# Mutations in an antibody Fv against a Consotaella virulence factor

The target was a virulence factor from Consotaella, possibly a single domain of it: MPTVEIEVLFWRDIPAAVTVRTPDRSTRLEMPIRFAEAIDAVSSRFTADSVSQAWRFATAQIETEDPQDAAENAVRQLDKSYGPARLNALIANDGNAV

The starting antibody Fv, numbered sequentially along each chain, was: VH: QVQLVQSGAEVKKPGASVKVSCKASGYTFTKKYIHWVRQAPGQGLEYMGWINPKNGKTNYAQKFQGRVTMTRDTSISTVYMEVRRLRSDDTAVYYCATRGYSSAVWGQGTLVTVSS VL: DIVMTQSPSSLSASVGDRVTITCRASQNIRFLLHWYQHEPGKAPKLLIYAASNLKGGVTSRFSGSGSGTDFTLTISTLQPEDFATYYCLQVYRFPETFGGGTKVDIK

The predicted pose of the binder on its target:
Amino acid sequence: MPTVEIEVLFWRDIPAAVTVRTPDRSTRLEMPIRFAEAIDAVSSRFTADSVSQAWRFATAQIETEDPQDAAENAVRQLDKSYGPARLNALIANDGNAV
Amino acid sequence: QVQLVQSGAEVKKPGASVKVSCKASGYTFTKKYIHWVRQAPGQGLEYMGWINPKNGKTNYAQKFQGRVTMTRDTSISTVYMEVRRLRSDDTAVYYCATRGYSSAVWGQGTLVTVSS
Amino acid sequence: DIVMTQSPSSLSASVGDRVTITCRASQNIRFLLHWYQHEPGKAPKLLIYAASNLKGGVTSRFSGSGSGTDFTLTISTLQPEDFATYYCLQVYRFPETFGGGTKVDIK
Repeated sequence: MPTVEIEVLFWRDIPAAVTVRTPDRSTRLEMPIRFAEAIDAVSSRFTADSVSQAWRFATAQIETEDPQDAAENAVRQLDKSYGPARLNALIANDGNAV
Repeated sequence: QVQLVQSGAEVKKPGASVKVSCKASGYTFTKKYIHWVRQAPGQGLEYMGWINPKNGKTNYAQKFQGRVTMTRDTSISTVYMEVRRLRSDDTAVYYCATRGYSSAVWGQGTLVTVSS
Repeated sequence: DIVMTQSPSSLSASVGDRVTITCRASQNIRFLLHWYQHEPGKAPKLLIYAASNLKGGVTSRFSGSGSGTDFTLTISTLQPEDFATYYCLQVYRFPETFGGGTKVDIK
């Protein structure tokens, strides 16, 4: 099974997107809109430079023959892990985990 | 529901000043930066800078530093953008806007005409 | 300042055509680029945020791609309401900067 890189894009501690990379190409999926809305709720209170500097990636390697499915599964797992209560806590703490 | 409503068109002579207002509604005024953008006739959009309505801090693109002043009045949820020592090439439509990562709301634009 | 070079500056196209517009940044801006549609007499309208994300309420005929320095806006099947001027905007670093614009005219 081919090894691919999964990259999760965060704004502070709020996930925004998942990218799965192979040597030949990449597949990027956005999180459901409520994540972008959470980022909006916090980031509108900060300077453009501060907002720009807060983007980070977390990466892992996985084995898969279907990069699209791997990206979709990662989005579903993050969506489940970041339920409404967790997102509200992040919003209340300037986008940061406690 | 978020809305920005700007003051009406202005006609000015070179050397004068103009002050354009932008009234915000539908959200907590102090929680979003207000950006200003202009478009001269036949030209593209040009970013001017921002104001933080909470504390009144500003940042101006270098071209506008020294001629542009942004202020706010939190009691009426309004920001002001003033251009001093107007030149004919300051003729433009001026927009205020709020933006986030995935959203943008713009005022309707204010035409400022500078002619002798 | 980060320079955004947008091309073409104008194009003529027919309804039903596929249209491709590009922006190049003078330095790496990651994915922090937005696409706007602008009609004369109206405020600019956000189409695509963060290079590839379709703004809610925007028709899926619009798509965006790219990262780093090279970015593309695509209109898959041009419609009469799509004749407008399109701008990219980098939001990576102050001052934010627009591309020069691409006017899309009916052929």

All structures and effects on binding were estimated by computation, and none was tested experimentally.

## Heavy lysine 54 to glutamate

In the first step, glutamate in place of heavy Lys54, in CDR-H2, had the predicted binding advantage over the starting design. Neither residue made a lasting contact with the target, so the contacts did not explain why this charge reversal helped. The variant became the incumbent, the best design so far and the basis for the next mutation.

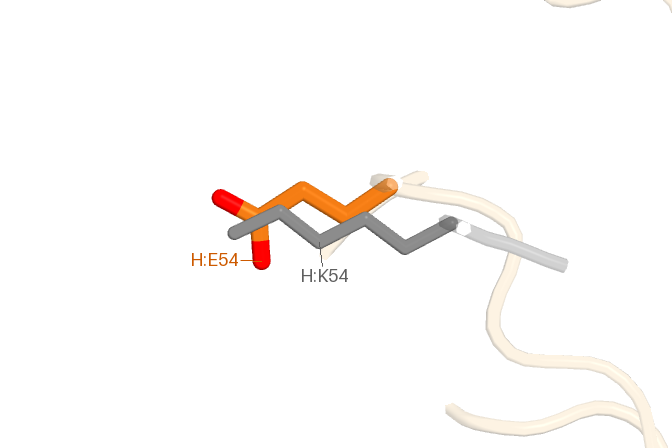
Heavy lysine 54 to glutamate, with the old side chain gray and the new one orange; target residues, blue in the close-ups, are too distant to appear here. Only one of the repeated predictions is pictured each time, with dashes for its possible hydrogen bonds; the text goes by what most predictions agree on, which may be fewer bonds.

## Light tyrosine 92 to histidine

With histidine replacing light Tyr92 in CDR-L3, the target was predicted to find the binder an essentially unchanged partner. Both residues hydrogen-bonded to target Ser52 through their backbone. Tyrosine also lay against that serine, whereas histidine formed a side-chain hydrogen bond to it, apparently an even trade. The incumbent was retained.

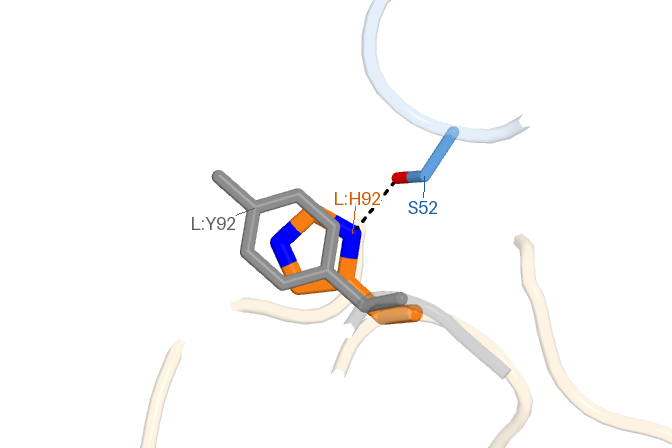
Light tyrosine 92 to histidine, with target Ser52.

## Heavy arginine 99 to lysine

Versus the incumbent, the variant with lysine for heavy Arg99 in CDR-H3 was predicted to bind better. Both side chains were positively charged and only grazed target Ser44. The slimmer lysine may have fitted more easily, although the contacts showed no difference. The mutation was carried forward.

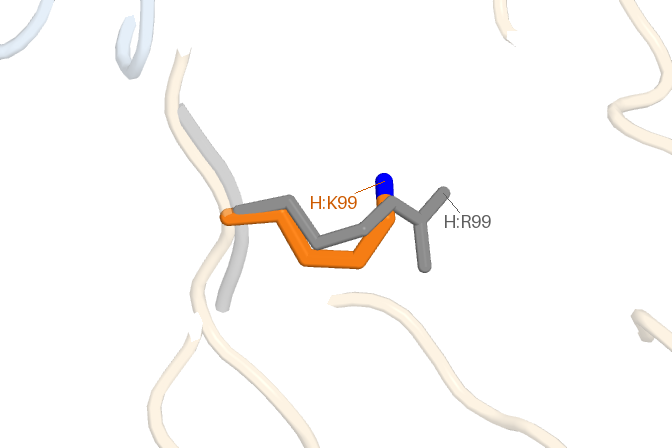
Heavy arginine 99 to lysine, with no target residue near enough to be drawn.

## Heavy lysine 32 to serine

Compared with the incumbent, the binder carrying serine for heavy Lys32 in CDR-H1 showed a large loss of predicted affinity. Lysine had rested against target Ser44, and the variant could not be placed reliably on the target. Serine was plausibly too short to supply that packing, but the uncertain structure left this unconfirmed. Lys32 was kept.

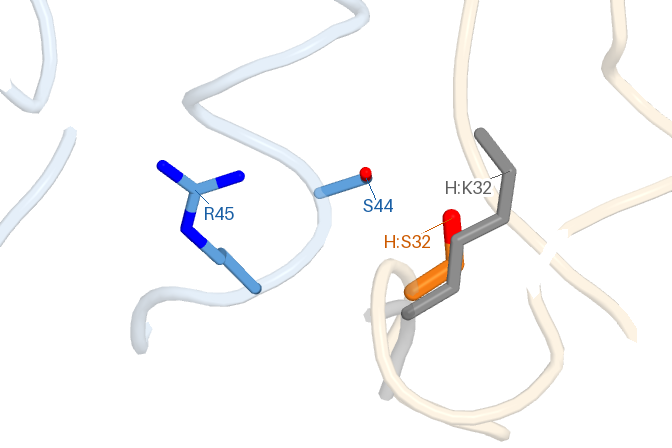
Heavy lysine 32 to serine, overlaid on the earlier design's pose, with target Ser44 and Arg45.

## Heavy lysine 99 to threonine

The variant with threonine for heavy Lys99 appeared in the model to bind less strongly than the incumbent. The faint contact with target Ser44 disappeared, although heavy Lys31 gained a backbone hydrogen bond to that residue. Together with the arginine result, this suggested a preference for a long, positive but slender side chain. Lys99 stayed.

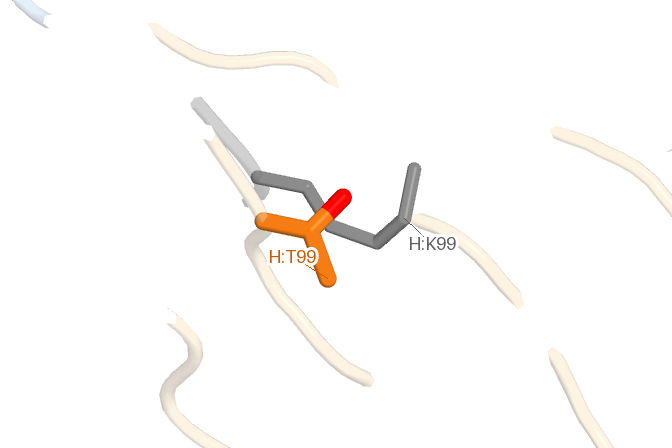
Heavy lysine 99 to threonine, with no target residue within drawing range.

## Light tyrosine 49 to histidine

When histidine was introduced at light Tyr49, a framework position, predicted binding declined. Tyrosine had brushed the helical target residues Ile33 and Ala36, while histidine made no persistent contact. The smaller, more polar ring was probably a poorer match for this nonpolar patch. The mutation was dropped.

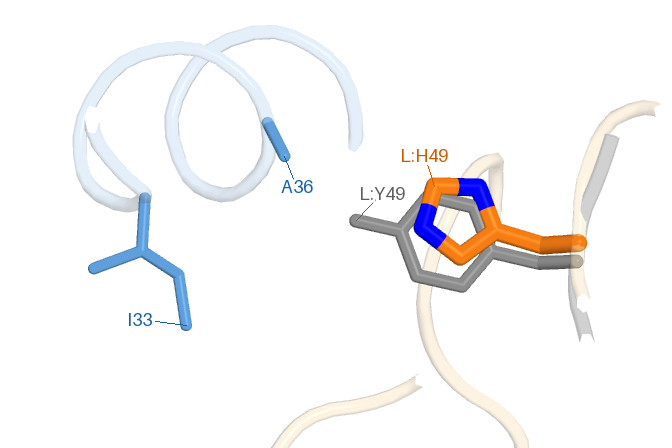
Light tyrosine 49 to histidine, with target Ile33 and Ala36.

## Light phenylalanine 31 to leucine

Leucine in place of light Phe31, in CDR-L1, left the incumbent with a large predicted advantage. Phenylalanine had packed against Leu9 and Trp55 on the target's strands, and the variant yielded no trustworthy binding arrangement. Leucine is also hydrophobic, so the ring's size and flat shape may have been what mattered. The incumbent stood.

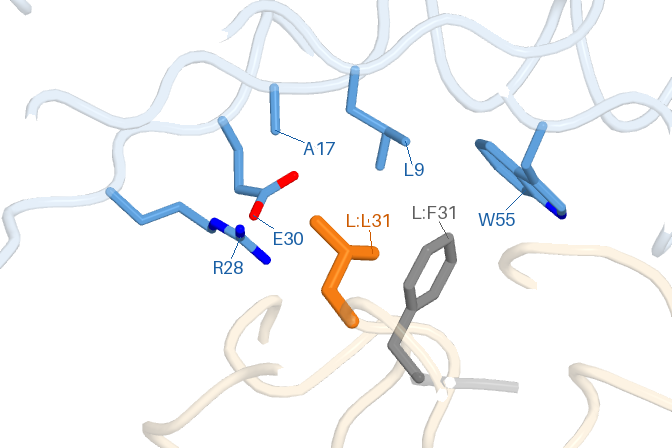
Light phenylalanine 31 to leucine, with target Leu9, Ala17, Arg28, Glu30 and Trp55.

## Heavy tyrosine 101 to phenylalanine

With phenylalanine replacing heavy Tyr101 in CDR-H3, the target was predicted to find the binder a far looser partner. Both rings sat against target Ala36, Ile39 and Trp55, and the backbone hydrogen bond to target Asp40 survived. Elsewhere, heavy Lys32 lost its packing against target Ser44. Only a hydroxyl had been removed, and the contacts did not account for so large a penalty. Tyr101 was retained.

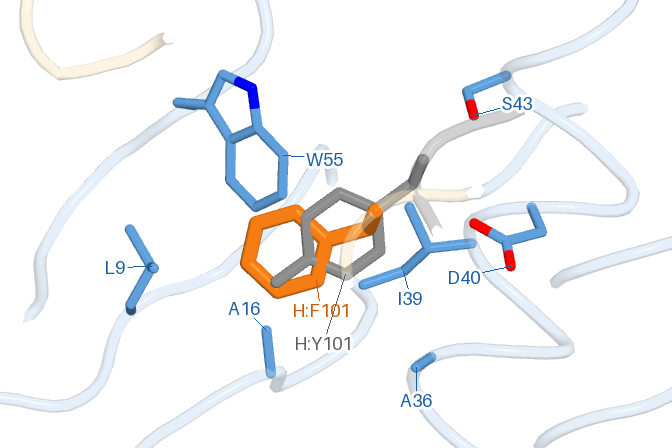
Heavy tyrosine 101 to phenylalanine, with target Leu9, Ala16, Ala36, Ile39, Asp40, Ser43 and Trp55.

## Light asparagine 53 to histidine

Versus the incumbent, the variant with histidine for light Asn53 in CDR-L2 was predicted to bind worse. Asparagine had lain against target Glu30. Histidine preserved that contact and added hydrogen bonds to target Arg28 and Glu30, so the contacts did not explain the decline. The bulkier ring may have carried a cost that the new bonds did not repay. The mutation was discarded.

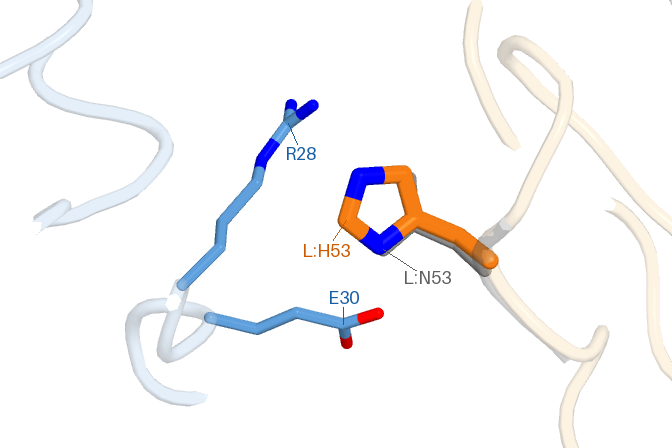
Light asparagine 53 to histidine, with target Arg28 and Glu30.

## Heavy tyrosine 33 to isoleucine

Compared with the incumbent, the binder carrying isoleucine for heavy Tyr33 in CDR-H1 showed a large gain in predicted affinity. Like tyrosine, isoleucine made a backbone-to-backbone hydrogen bond with target Ser44 and packed against target Arg45, Phe46 and Thr47, where a helix runs into a loop. Heavy Lys32 gained a hydrogen bond to Ser44, while light Tyr92 stopped packing against target Ser52. The compact, branched side chain may have let CDR-H1 settle more favorably against the helix end. This variant became the incumbent.

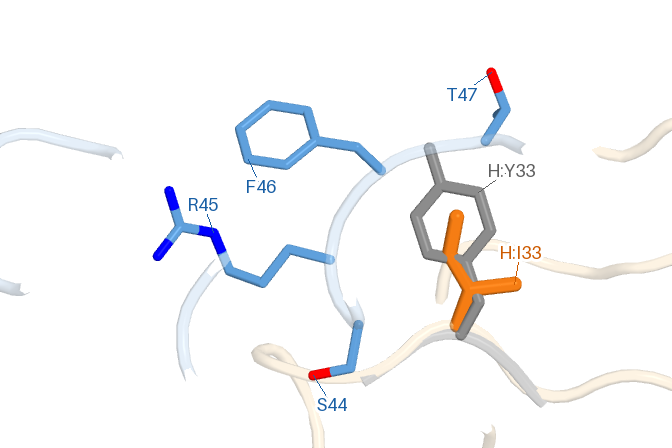
Heavy tyrosine 33 to isoleucine, with target Ser44, Arg45, Phe46 and Thr47.

## Light phenylalanine 31 to methionine

The variant with methionine for light Phe31 appeared in the model to bind less strongly than the incumbent. Methionine still reached target Trp55 but no longer met target Leu9. Heavy Ser102 also lost its side-chain hydrogen bond to target Asp40, while light Tyr92 regained its packing against target Ser52. A flexible chain evidently covered the hydrophobic patch less well than a ring. Phe31 was kept.

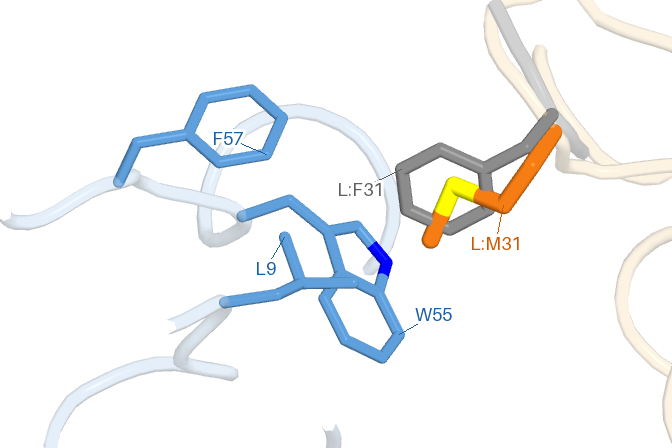
Light phenylalanine 31 to methionine, with target Leu9, Trp55 and Phe57.

## Light asparagine 53 to glutamate

When glutamate was introduced at light Asn53, predicted binding declined sharply. The new side chain still lay against target Glu30, but now brought a negative charge close to another, and the binder shifted on the target. Repulsion was the likely cause, perhaps aggravated by the longer side chain. The incumbent was unchanged.

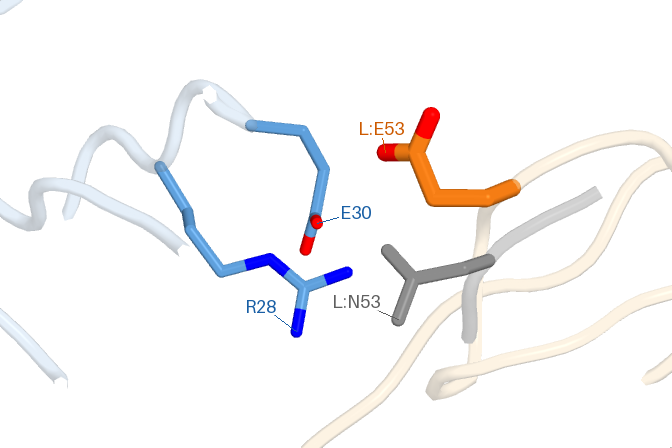
Light asparagine 53 to glutamate, with target Arg28 and Glu30.

## Heavy serine 102 to arginine

Arginine in place of heavy Ser102, in CDR-H3, was roughly tied with the incumbent in predicted binding. Serine had hydrogen-bonded to target Asp40 through both backbone and side chain. Arginine kept only the backbone bond but stretched along target Ile33, Ala36, Glu37 and Asp40. Heavy Tyr101 gained packing against Asp40, and heavy Ser103 a backbone hydrogen bond to it. The wider contact may merely have offset the lost bond and the cost of ordering a long side chain. Ser102 stayed.

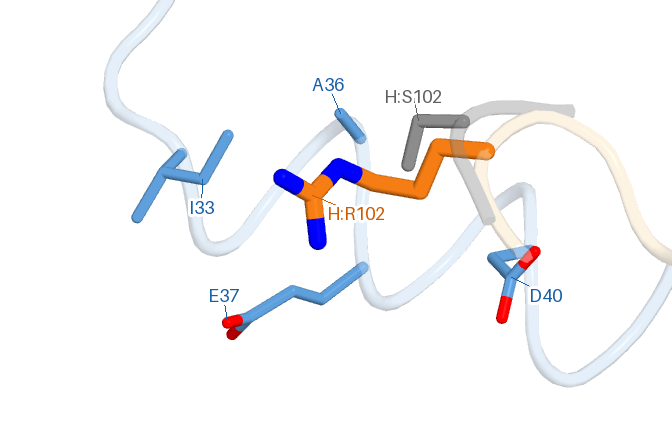
Heavy serine 102 to arginine, with target Ile33, Ala36, Glu37 and Asp40.

## Light arginine 93 to phenylalanine

With phenylalanine replacing light Arg93 in CDR-L3, the target was predicted to find the binder a much looser partner. Arginine had only skimmed target Ala48 and Asp49, and phenylalanine held no stable contact. The losses spread to the hydrogen bond from light Arg30 to the target Ser52 backbone, the packing of light Leu32 against Ser52, and the backbone bond from light Phe94 to Asp49. Light Phe31 gained contact with target Arg28. Arginine may have steadied these loops by placing a positive charge near Asp49, and it was retained.

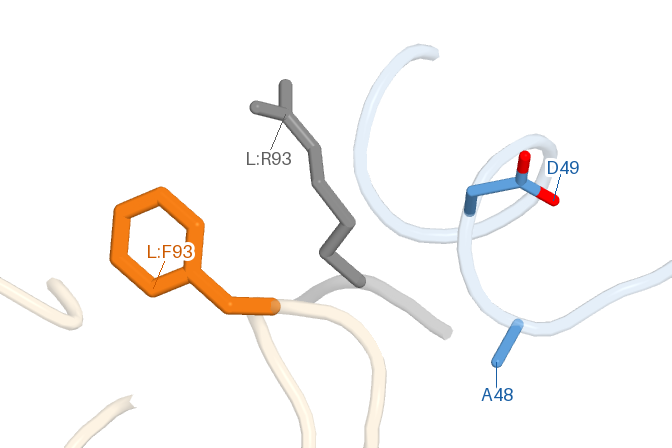
Light arginine 93 to phenylalanine, with target Ala48 and Asp49.

## Light phenylalanine 31 to leucine, with heavy Ile33 present

Versus the incumbent, which now carried heavy Ile33, the variant with leucine for light Phe31 was predicted to bind worse. Leucine lost the packing against both target Leu9 and Trp55 and made only glancing contact with target Arg28. Heavy Ser102 lost its side-chain bond to target Asp40, while heavy Ser103 gained a backbone bond to Asp40 and light Tyr92 packed against target Ser52. The result again pointed to a need for the aromatic ring, and the mutation was dropped.

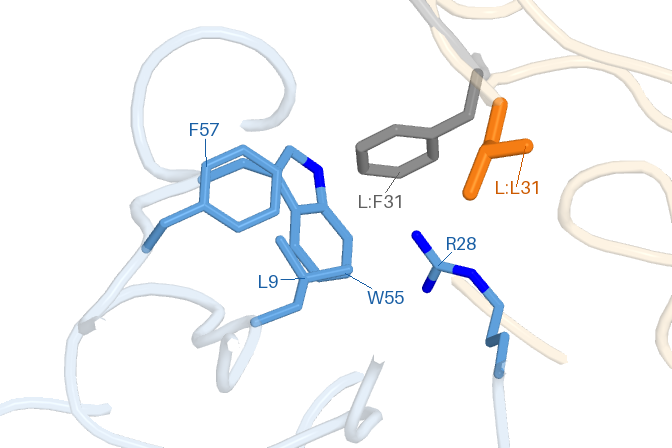
Light phenylalanine 31 to leucine, with target Leu9, Arg28, Trp55 and Phe57.

## Light phenylalanine 94 to tyrosine

Compared with the incumbent, the binder carrying tyrosine for light Phe94 in CDR-L3 showed a loss of predicted affinity. Both residues made the same backbone hydrogen bond to target Asp49. The added hydroxyl found no partner on the target, and the contacts gave no clear reason for the decline. Phe94 remained.

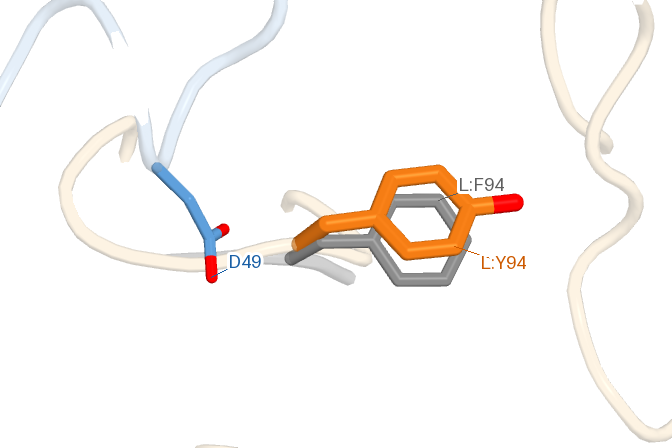
Light phenylalanine 94 to tyrosine, with target Asp49.

## Light asparagine 53 to aspartate

The variant with aspartate for light Asn53 appeared in the model to bind less strongly than the incumbent. Aspartate formed a salt bridge with target Arg28, but asparagine's packing against target Glu30 gave way to a close approach of like charges. Light Tyr92 regained packing against target Ser52. As with glutamate, repulsion probably dominated, and Asn53 was kept.

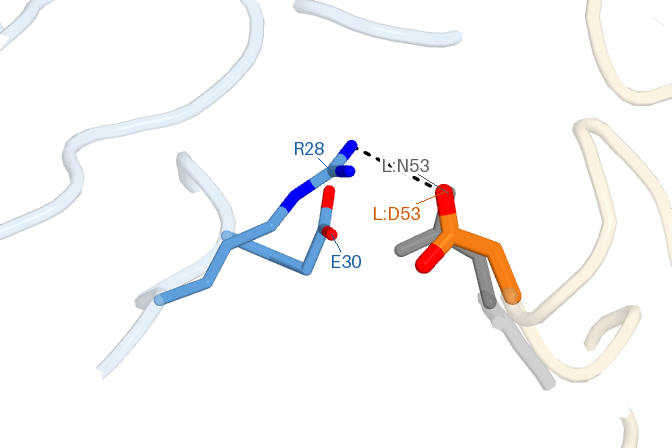
Light asparagine 53 to aspartate, with target Arg28 and Glu30.

## The resulting design and the target's preferences

The best design carried three heavy-chain mutations: lysine 54 to glutamate, arginine 99 to lysine and tyrosine 33 to isoleucine. It was predicted to bind far better than the starting design, and its interface was modeled with confidence.

Its sequence was: VH: QVQLVQSGAEVKKPGASVKVSCKASGYTFTKKIIHWVRQAPGQGLEYMGWINPENGKTNYAQKFQGRVTMTRDTSISTVYMEVRRLRSDDTAVYYCATKGYSSAVWGQGTLVTVSS VL: DIVMTQSPSSLSASVGDRVTITCRASQNIRFLLHWYQHEPGKAPKLLIYAASNLKGGVTSRFSGSGSGTDFTLTISTLQPEDFATYYCLQVYRFPETFGGGTKVDIK

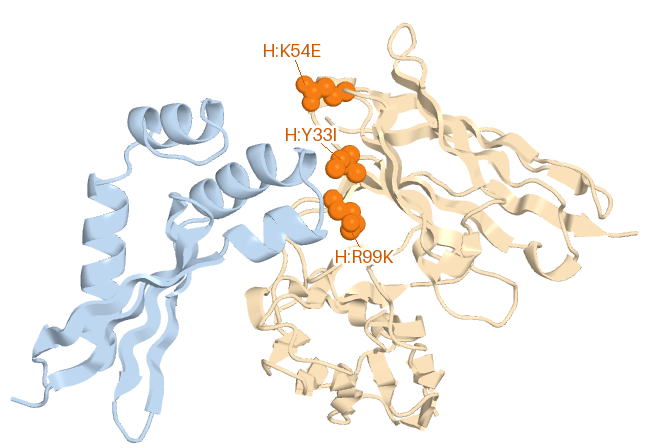
The whole final complex, with the target pale blue, the binder pale orange and the side chains that differ from the start as orange spheres.

The predictions favored aromatic rings around target Trp55: phenylalanine at light 31, which also reached Leu9, and tyrosine with its hydroxyl at heavy 101, which also covered Ala36 and Ile39. Light Leu32 added packing against Trp55 and Ser52. Along target Ser44 to Thr47, they favored a long lysine at heavy 32 and a compact isoleucine at heavy 33, with heavy Trp50 resting against Thr47. Lysine at heavy 99 and glutamate at heavy 54 were preferred despite little or no direct contact.

The polar anchors were target Asp40, held by heavy residues 101 to 103, and target Asp49 and Ser52, held by light Phe94, Tyr92 and Arg30. Arginine at heavy 102 and histidine at light 92 were tolerated without predicted gain. Beside target Glu30, the models favored a small, neutral asparagine at light 53.

The predictions argued against acidic residues or histidine at light 53, non-aromatic replacements at light 31, short side chains at heavy 32 and 99, and removal of light Arg93 or Tyr49, slight as their contacts were. They also disfavored exchanging tyrosine and phenylalanine at heavy 101 or light 94.